Designing a minibinder against a nucleotidyl transferase domain

Our starting design is an 82-residue helical minibinder that lays its first helix across the target, with its second helix in support. The target is a polymerase nucleotidyl transferase domain-containing protein from unclassified Candidatus Omnitrophota, possibly just one domain of it.

Target sequence: MAERRIEEAVNLIKGFLERRQIKVERVVIFGSYAKGNYTKDSDIDVGIVSESFEDKDIFQKAEMLKGLNWLLVERVNLPFDIVPISLEEWRQSSSLIVEFIKEGEVLSL

Starting design: DEEEEAARLGFRFARREARLLIRYFRERGEDASSERAKTMLRKIKEELEEALKDLDDPREGSREAQWAVNTIENYLDEVERQ

In silico complex, binder last:
């Protein structure tokens, strides 16, 4: 049940970004859900990797993603925490956040 | 109005990044005095503090930003006491 809704959420994310002409390199599910330690009330951590986030500060990224959380709550009713990641950051070995995400990656879509 | 909403989301992103870094170090049992982690957390805090200066009204959006700053400060203070 939750797995199907997560797949739907990923498709909604990709469609949302496509409509805004934001290229999606990768959508990753990580954290407790990805490690199999989740409960029904656990937040689902979602990393969005895009070259469109290059040279953007966190507020510029938020402007690009405005409305996405509302769409996901309305359509799939799951608690997602979104982390926008530039493609450069995703490839750098020095990013501690990316190292953490890669250890918990389950779905790379 | 719309700018205020985007700022609030940005503060949530910054708080999330800080919490991920803190969780990363706590889960690994690494020395919390890691200069790499401190440097990243200080940079996030500086960006938040700069964004707070641009707000005319420190209400809803600034509350999330203040929570993110406090989260980082508390962790950094904890590390430096040890």
């Amino acid at each position: 049940m939750a797995e199907r809704r997560i797949e739907e959420a990923v498709n909604l994310i990709k469609g949302f970004l496509e409509r805004r002409q934001i290229k999606v390199e990768r959508v990753v599910i990580f954290g407790s859900y990805a490690k199999g330690n989740y409960t029904k009330d656990s937040d689902i951590d979602v990393g969005i990797v895009s070259e469109s986030f290059e040279d953007k500060d966190i507020f510029q990224k938020a402007e690009m993603l405005k409305g996405l959380n509302w769409l996901l709550v309305e359509r799939v009713n799951l608690p997602f925490d979104i982390v926008p990641i530039s493609l450069e950051e995703w490839r750098q070995s020095s990013s501690l956040i990316v190292e953490f995400i890669k250890e918990g990656e389950v779905l790379s879509l | 109005d719309e700018e205020e909403e985007a700022a609030r989301l940005g503060f949530r992103f910054a708080r999330r990044e800080a919490r991920l870094l803190i969780r990363y170090f706590r889960e690994r049992g690494e020395d919390a005095s890691s200069e790499r982690a401190k440097t990243m957390l200080r940079k996030i805090k500086e960006e938040l503090e700069e964004a707070l200066k641009d707000l005319d009204d420190p209400r809803e959006g600034s509350r999330e930003a203040q929570w993110a700053v406090n989260t980082i400060e508390n962790y950094l203070d904890e590390v430096e006491r040890q």

Every structure and binding outcome here comes from computation rather than experiment. Positions always refer to the binder, while residues such as F59 are the target's unless called the binder's.

Early in the first helix, positions 9, 11 and 13 cover a nonpolar patch around F59 and A62. Farther along, positions 20, 21 and 24 meet F30, L96, I97 and F100. Salt bridges flank these patches, and the second helix reaches L96 and F59. Each step alters the best design so far, the baseline.

1. The arginine at position 16 pairs with D81, while that at 36 touches L96, pairs with E99 and hydrogen-bonds to the S93 backbone. Would you expect R to Y at position 16, with R to H at 36, to loosen the hold? No, the predicted hold is about the same, and the baseline stays. The tyrosine hydrogen-bonds to D45 and lies along D81, I82 and V83, while the histidine keeps only L96. The new contacts may offset the lost salt bridges.

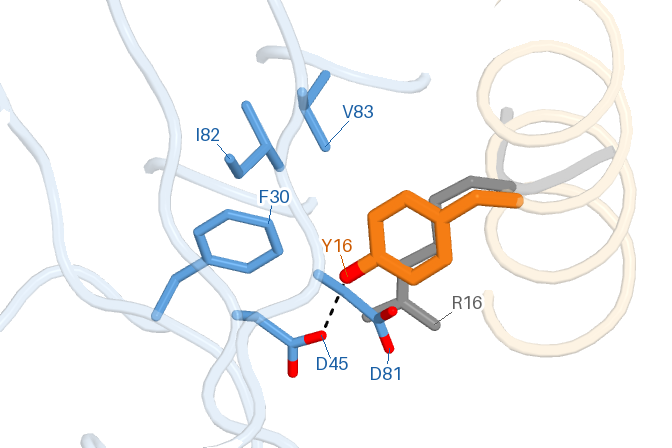
R to Y at position 16 near D45 and D81, with the old side chain gray, the new one orange and target residues blue. Each close-up shows one of several predicted models, with close polar atoms joined by dashes; the text goes by what most predictions agree on, which may be fewer bonds.

2. Positions 2, 23, 27 and 36 form salt bridges with K66, D45, K35 and E99, respectively. Would E to W at position 2, R to Y at 23, E to I at 27 and R to M at 36 compromise the hold? Yes, predicted binding weakens, and the changes are dropped. The variant cannot be placed reliably on the target. Removing four charge pairs together may be too much, though no single change can be blamed.

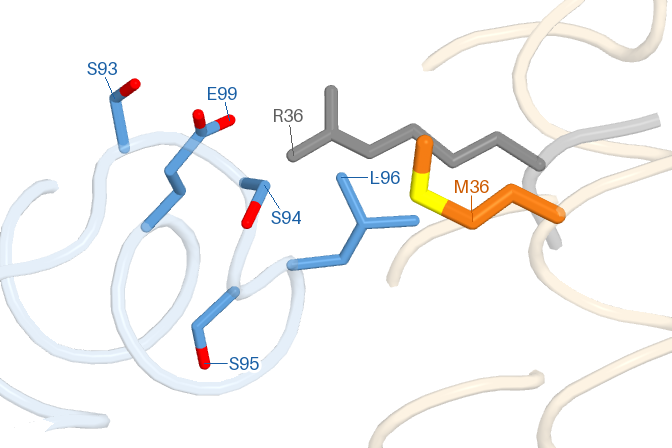
R to M at position 36, with S93, L96 and E99.

3. The leucine at position 20 rests on F30, and its neighbor at 21 on L96 and I97. Does L to Y at both positions lose or gain affinity? Neither, by prediction, so the leucines stay. Position 20 adds I97, F100 and a hydrogen bond to D45, but position 21 gives up I97 and the binder's M40 leaves L96. Gains and losses plausibly cancel.

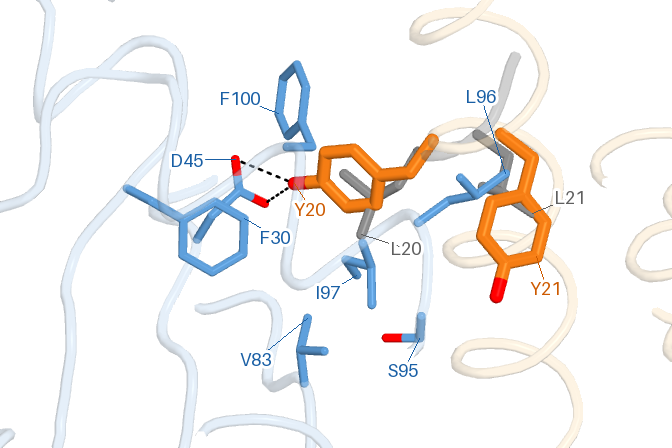
L to Y at positions 20 and 21, among F30, D45, L96, I97 and F100.

4. On the second helix, position 47 grazes F59 and position 51 sits against it. How does binding shift, if at all, with E to Q at position 47 and A to K at 51? Predicted binding shifts upward, making this the baseline. Both positions meet F59 much as before, and the binder's L20 gains I97. Lysine's long stem may cover the ring better than alanine does, but the two changes cannot be separated.

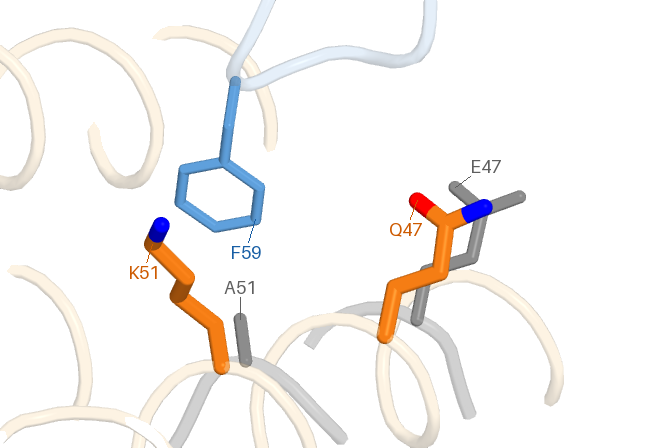
A to K at position 51 and E to Q at 47, beside F59.

5. The leucine at position 9 lies on A62, and the glutamate at 17 brushes I58 and I97. Would you expect L to Q at position 9, with E to K at 17, to loosen the hold? Yes, the modelled hold loosens, and neither is kept. The glutamine still meets A62, the lysine rests on I97, and position 24 gains a hydrogen bond to E99. However, position 20 loses I97 and position 36 its salt bridge. A polar group on the nonpolar patch may contribute.

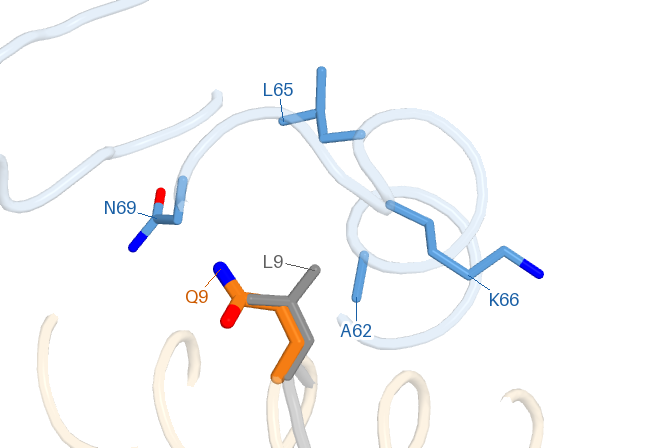
L to Q at position 9, near A62, L65 and K66.

6. The glutamate at position 2 pairs with K66. Would E to D at position 2 compromise the hold? Probably not: computed binding is about level, and the baseline stands. Aspartate keeps the salt bridge and nestles against K66, suggesting that either acid can serve.

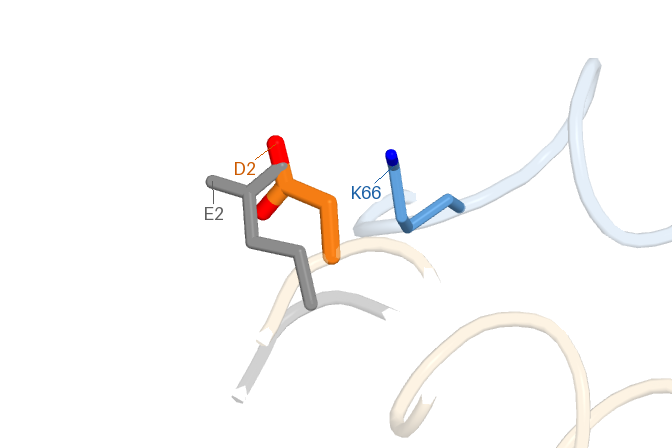
E to D at position 2, beside K66.

7. The phenylalanine at position 13 sits among I58, A62, L65 and P84. Does F to H at position 13 lose or gain affinity? It loses predicted affinity and is set aside. Histidine retains only A62, while the binder's L9 moves from A62 to K66. A polar ring probably suits this greasy hollow poorly.

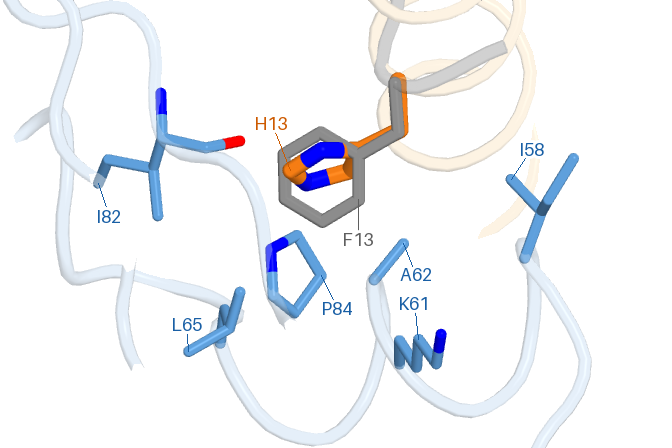
F to H at position 13, among I58, A62, L65 and P84.

8. Position 9 touches A62, position 14 skims I58, and the leucines at 20 and 21 cover F30, L96 and I97. How does binding shift with L to A at position 9, A to V at 14, L to E at 20 and L to M at 21? Predicted binding falls sharply, so the baseline stays. No dependable bound arrangement emerges. Placing a charge against nonpolar residues, near the acidic D45, is one suspect among the four changes.

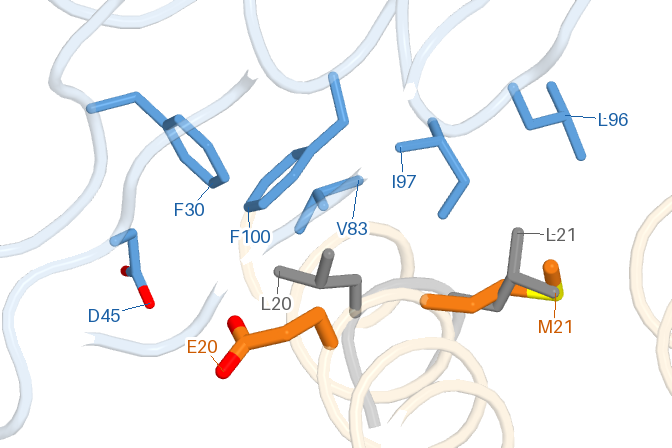
L to E at position 20 and L to M at 21, laid onto the baseline's pose near F30, D45, L96 and I97.

9. The arginine at position 23 pairs with D45. Would you expect R to K at position 23 to loosen the hold? No, the predicted hold is essentially unchanged, and arginine stays. Lysine leaves D45 to lie on F100, near the like-charged K35, while position 24 gains a hydrogen bond to E99. That salt bridge appears dispensable.

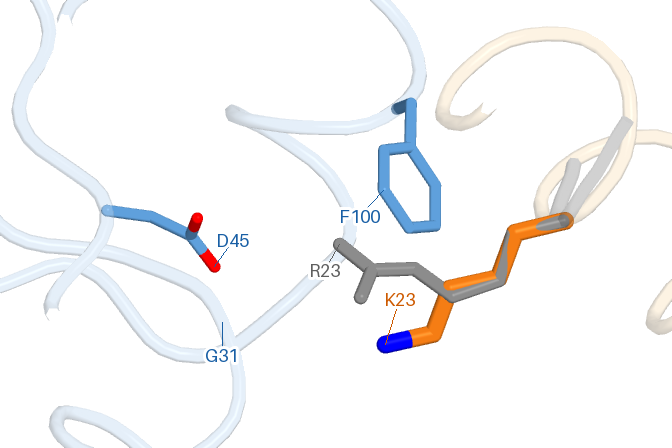
R to K at position 23, with D45 and F100.

10. The baseline's phenylalanine at position 13 still contacts I58, A62, L65 and P84. Would F to I at position 13 compromise the hold? Unlikely: the hold is predicted to tighten, and isoleucine joins the baseline. It keeps all but L65. Elsewhere, position 6 gains K66, position 44 gains I58, and position 12 pairs with D81, though position 23 loses D45. A smaller side chain that remains nonpolar, unlike histidine, may let both helices settle better.

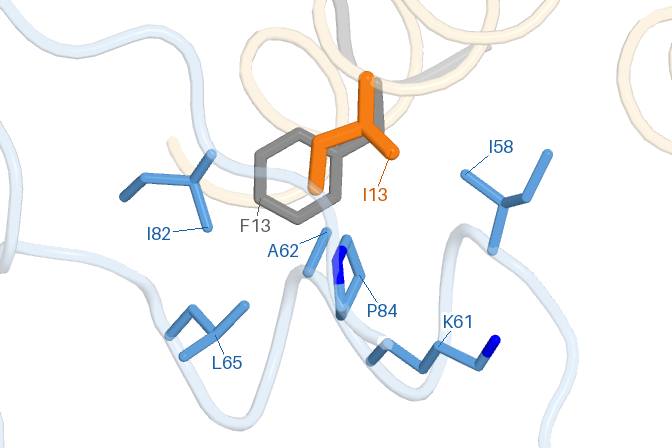
F to I at position 13, among I58, A62, L65 and P84.

11. Position 12 pairs with D43 and D81, position 17 rests on I97, and positions 24 and 27 meet F100, the latter only faintly. Do we lose or gain affinity with R to K at position 12, E to K at 17, Y to H at 24 and E to R at 27? Neither, as computed, so none is kept. Position 12 disengages, 17 adds V83 and the P84 backbone, 24 meets L96 and E99, and 27 pairs with E103. Like charges near K61 and K35, and a salt bridge lost at position 36, may help cancel the gains.

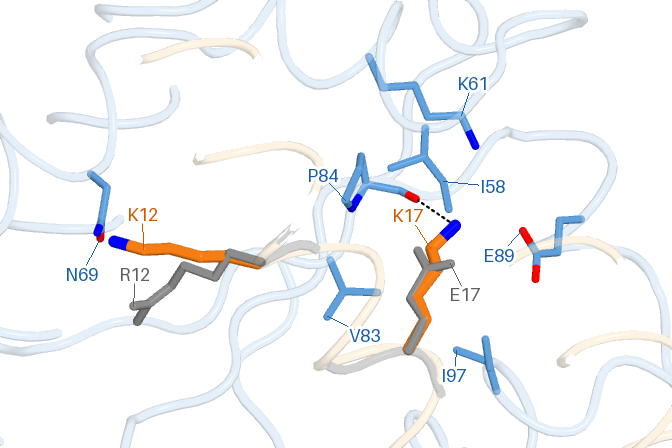
E to K at position 17 and R to K at 12, with K61, V83, P84 and I97.

12. The arginine at position 23 now sits near K35, and the lysine at 51 lies on F59. How does binding shift with R to K at position 23 and K to M at 51? It shifts downward in the prediction, and the baseline stands. Position 23 reaches F100, but the methionine finds no lasting contact, and several contacts elsewhere rearrange. Since the change at 23 is neutral alone in step 9, suspicion falls on 51, although the baseline differs.

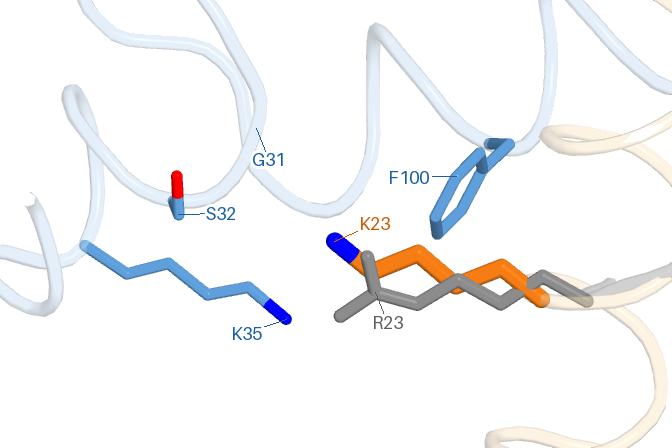
R to K at position 23, with K35 and F100.

13. The arginine at position 16 bridges D45 and D81, and that at 28 pairs with E103. Would you expect R to P at position 16, with R to Q at 28, to loosen the hold? Yes, the predicted hold loosens greatly, and both are discarded. The binder's placement becomes uncertain. Tyrosine is tolerated at 16 in step 1, so proline's disruption of the helix seems a likelier cause than lost charge alone, though position 28 may contribute.

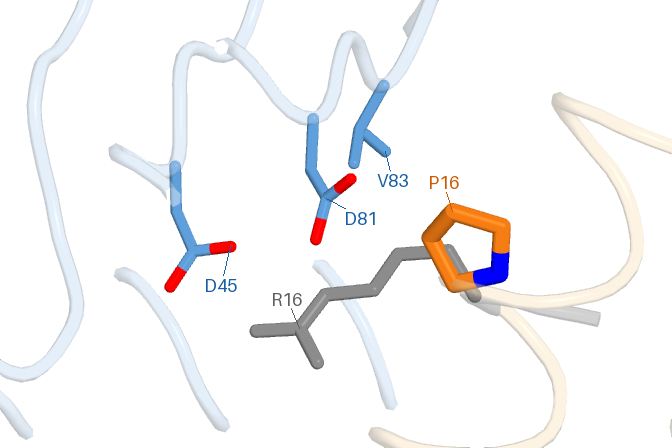
R to P at position 16, with D45, D81 and V83.

14. Position 21 covers L96 and I97, 27 grazes F100, 28 pairs with E103, and 40 lies on S95 and L96. Would L to I at position 21, E to K at 27, R to H at 28 and M to E at 40 compromise the hold? Unlikely: the modelled hold tightens, and all four enter the baseline. Isoleucine keeps both contacts, lysine takes over the E103 salt bridge, and histidine hydrogen-bonds to E103. Glutamate keeps methionine's contacts and hydrogen-bonds to the L96 backbone. Together these polar contacts may outweigh the loss of D81 by position 12 and I58 by position 14.

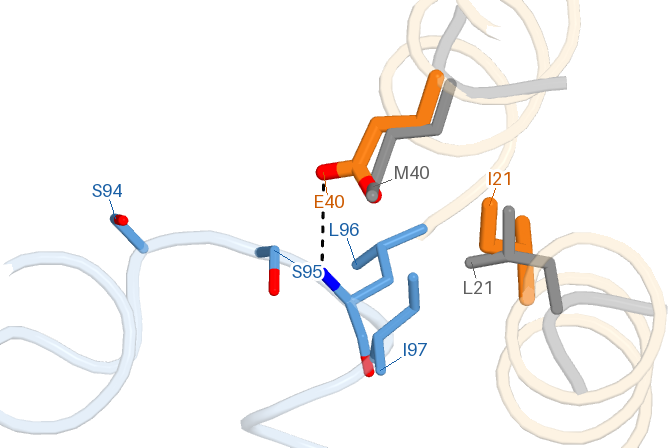
M to E at position 40 and L to I at 21, beside S95, L96 and I97.

15. The arginine at position 36 touches L96 and pairs with E99. Does R to E at position 36 lose or gain affinity? Predicted affinity hardly moves, and arginine remains. Glutamate keeps L96 without the salt bridge, suggesting that this charge pair contributes little.

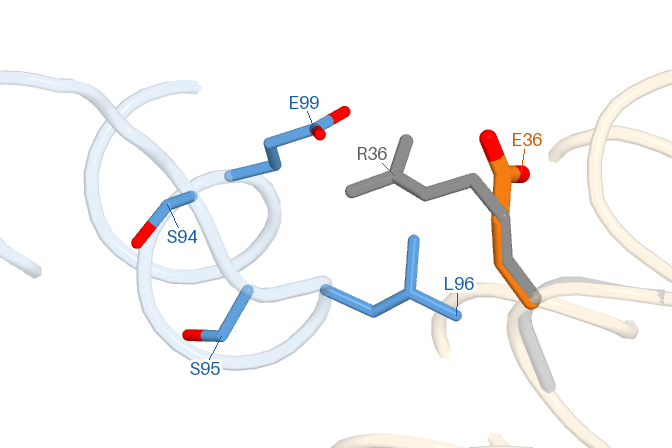
R to E at position 36, near L96 and E99.

16. The alanine at position 32 makes no consistent contact with the target. How does binding shift with A to P at position 32? Computed binding stays about level, so alanine stays too. Proline is equally detached, although the binder's H28 stops resting against E103. Near the start of the second helix, proline is probably easier to accommodate than in mid-helix.

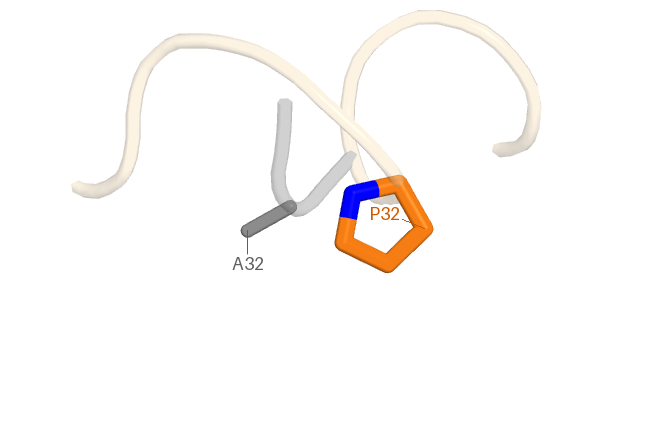
A to P at position 32, with no target residue close enough to draw.

17. The aspartate at position 54 also lacks a regular partner on the target. Would you expect D to S at position 54 to loosen the hold? No, the predicted hold is about the same, and the baseline stands. Serine finds no partner either, presumably because this position lies outside the interface.

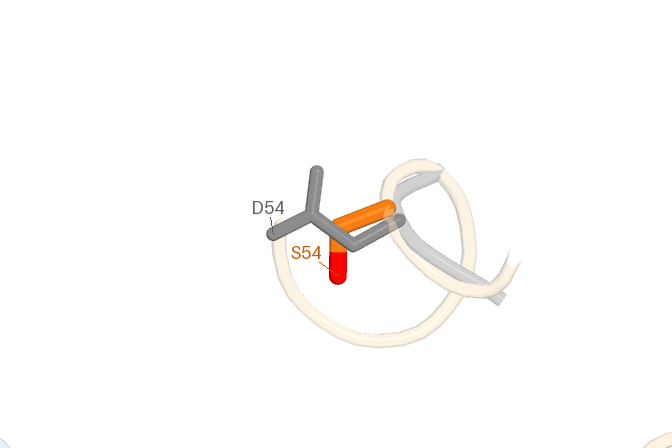
D to S at position 54, with no target residue close enough to draw.

The best design combines steps 4, 10 and 14, giving the binder I13, I21, K27, H28, E40, Q47 and K51. It is predicted to bind far better than the start, with a confidently modelled interface.

Final design: DEEEEAARLGFRIARREARLIIRYFRKHGEDASSERAKTELRKIKEQLEEKLKDLDDPREGSREAQWAVNTIENYLDEVERQ

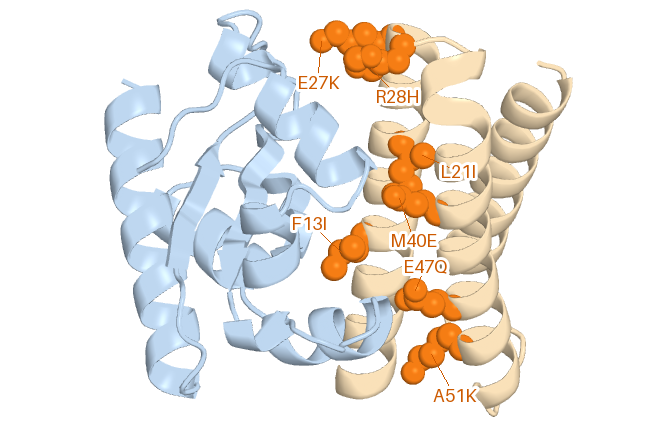
The final complex, with the target pale blue, the binder pale orange and side chains that differ from the start as orange spheres.

So what does this target want? The predictions favor an unbroken first helix with a nonpolar face: leucine at 9 and isoleucine at 13 around A62, phenylalanine at 11 on F59, and hydrophobic residues at 20, 21 and 24 over F30, L96, I97 and F100. The second helix supports I58 and F59 through positions 44, 47, 48 and 51, with lysine apparently preferred at 51.

Around that core, the favored design offers arginine at 16 to D45 and D81, lysine at 27 and histidine at 28 to E103, glutamate at 40 to the L96 backbone, and an acid at 2 to K66. The salt bridges at 23 and 36 each look expendable. The predictions disfavor a polar ring at 13 and, less certainly because those changes come in groups, a polar residue at 9, an acid at 20, proline at 16, and the removal of several salt bridges at once.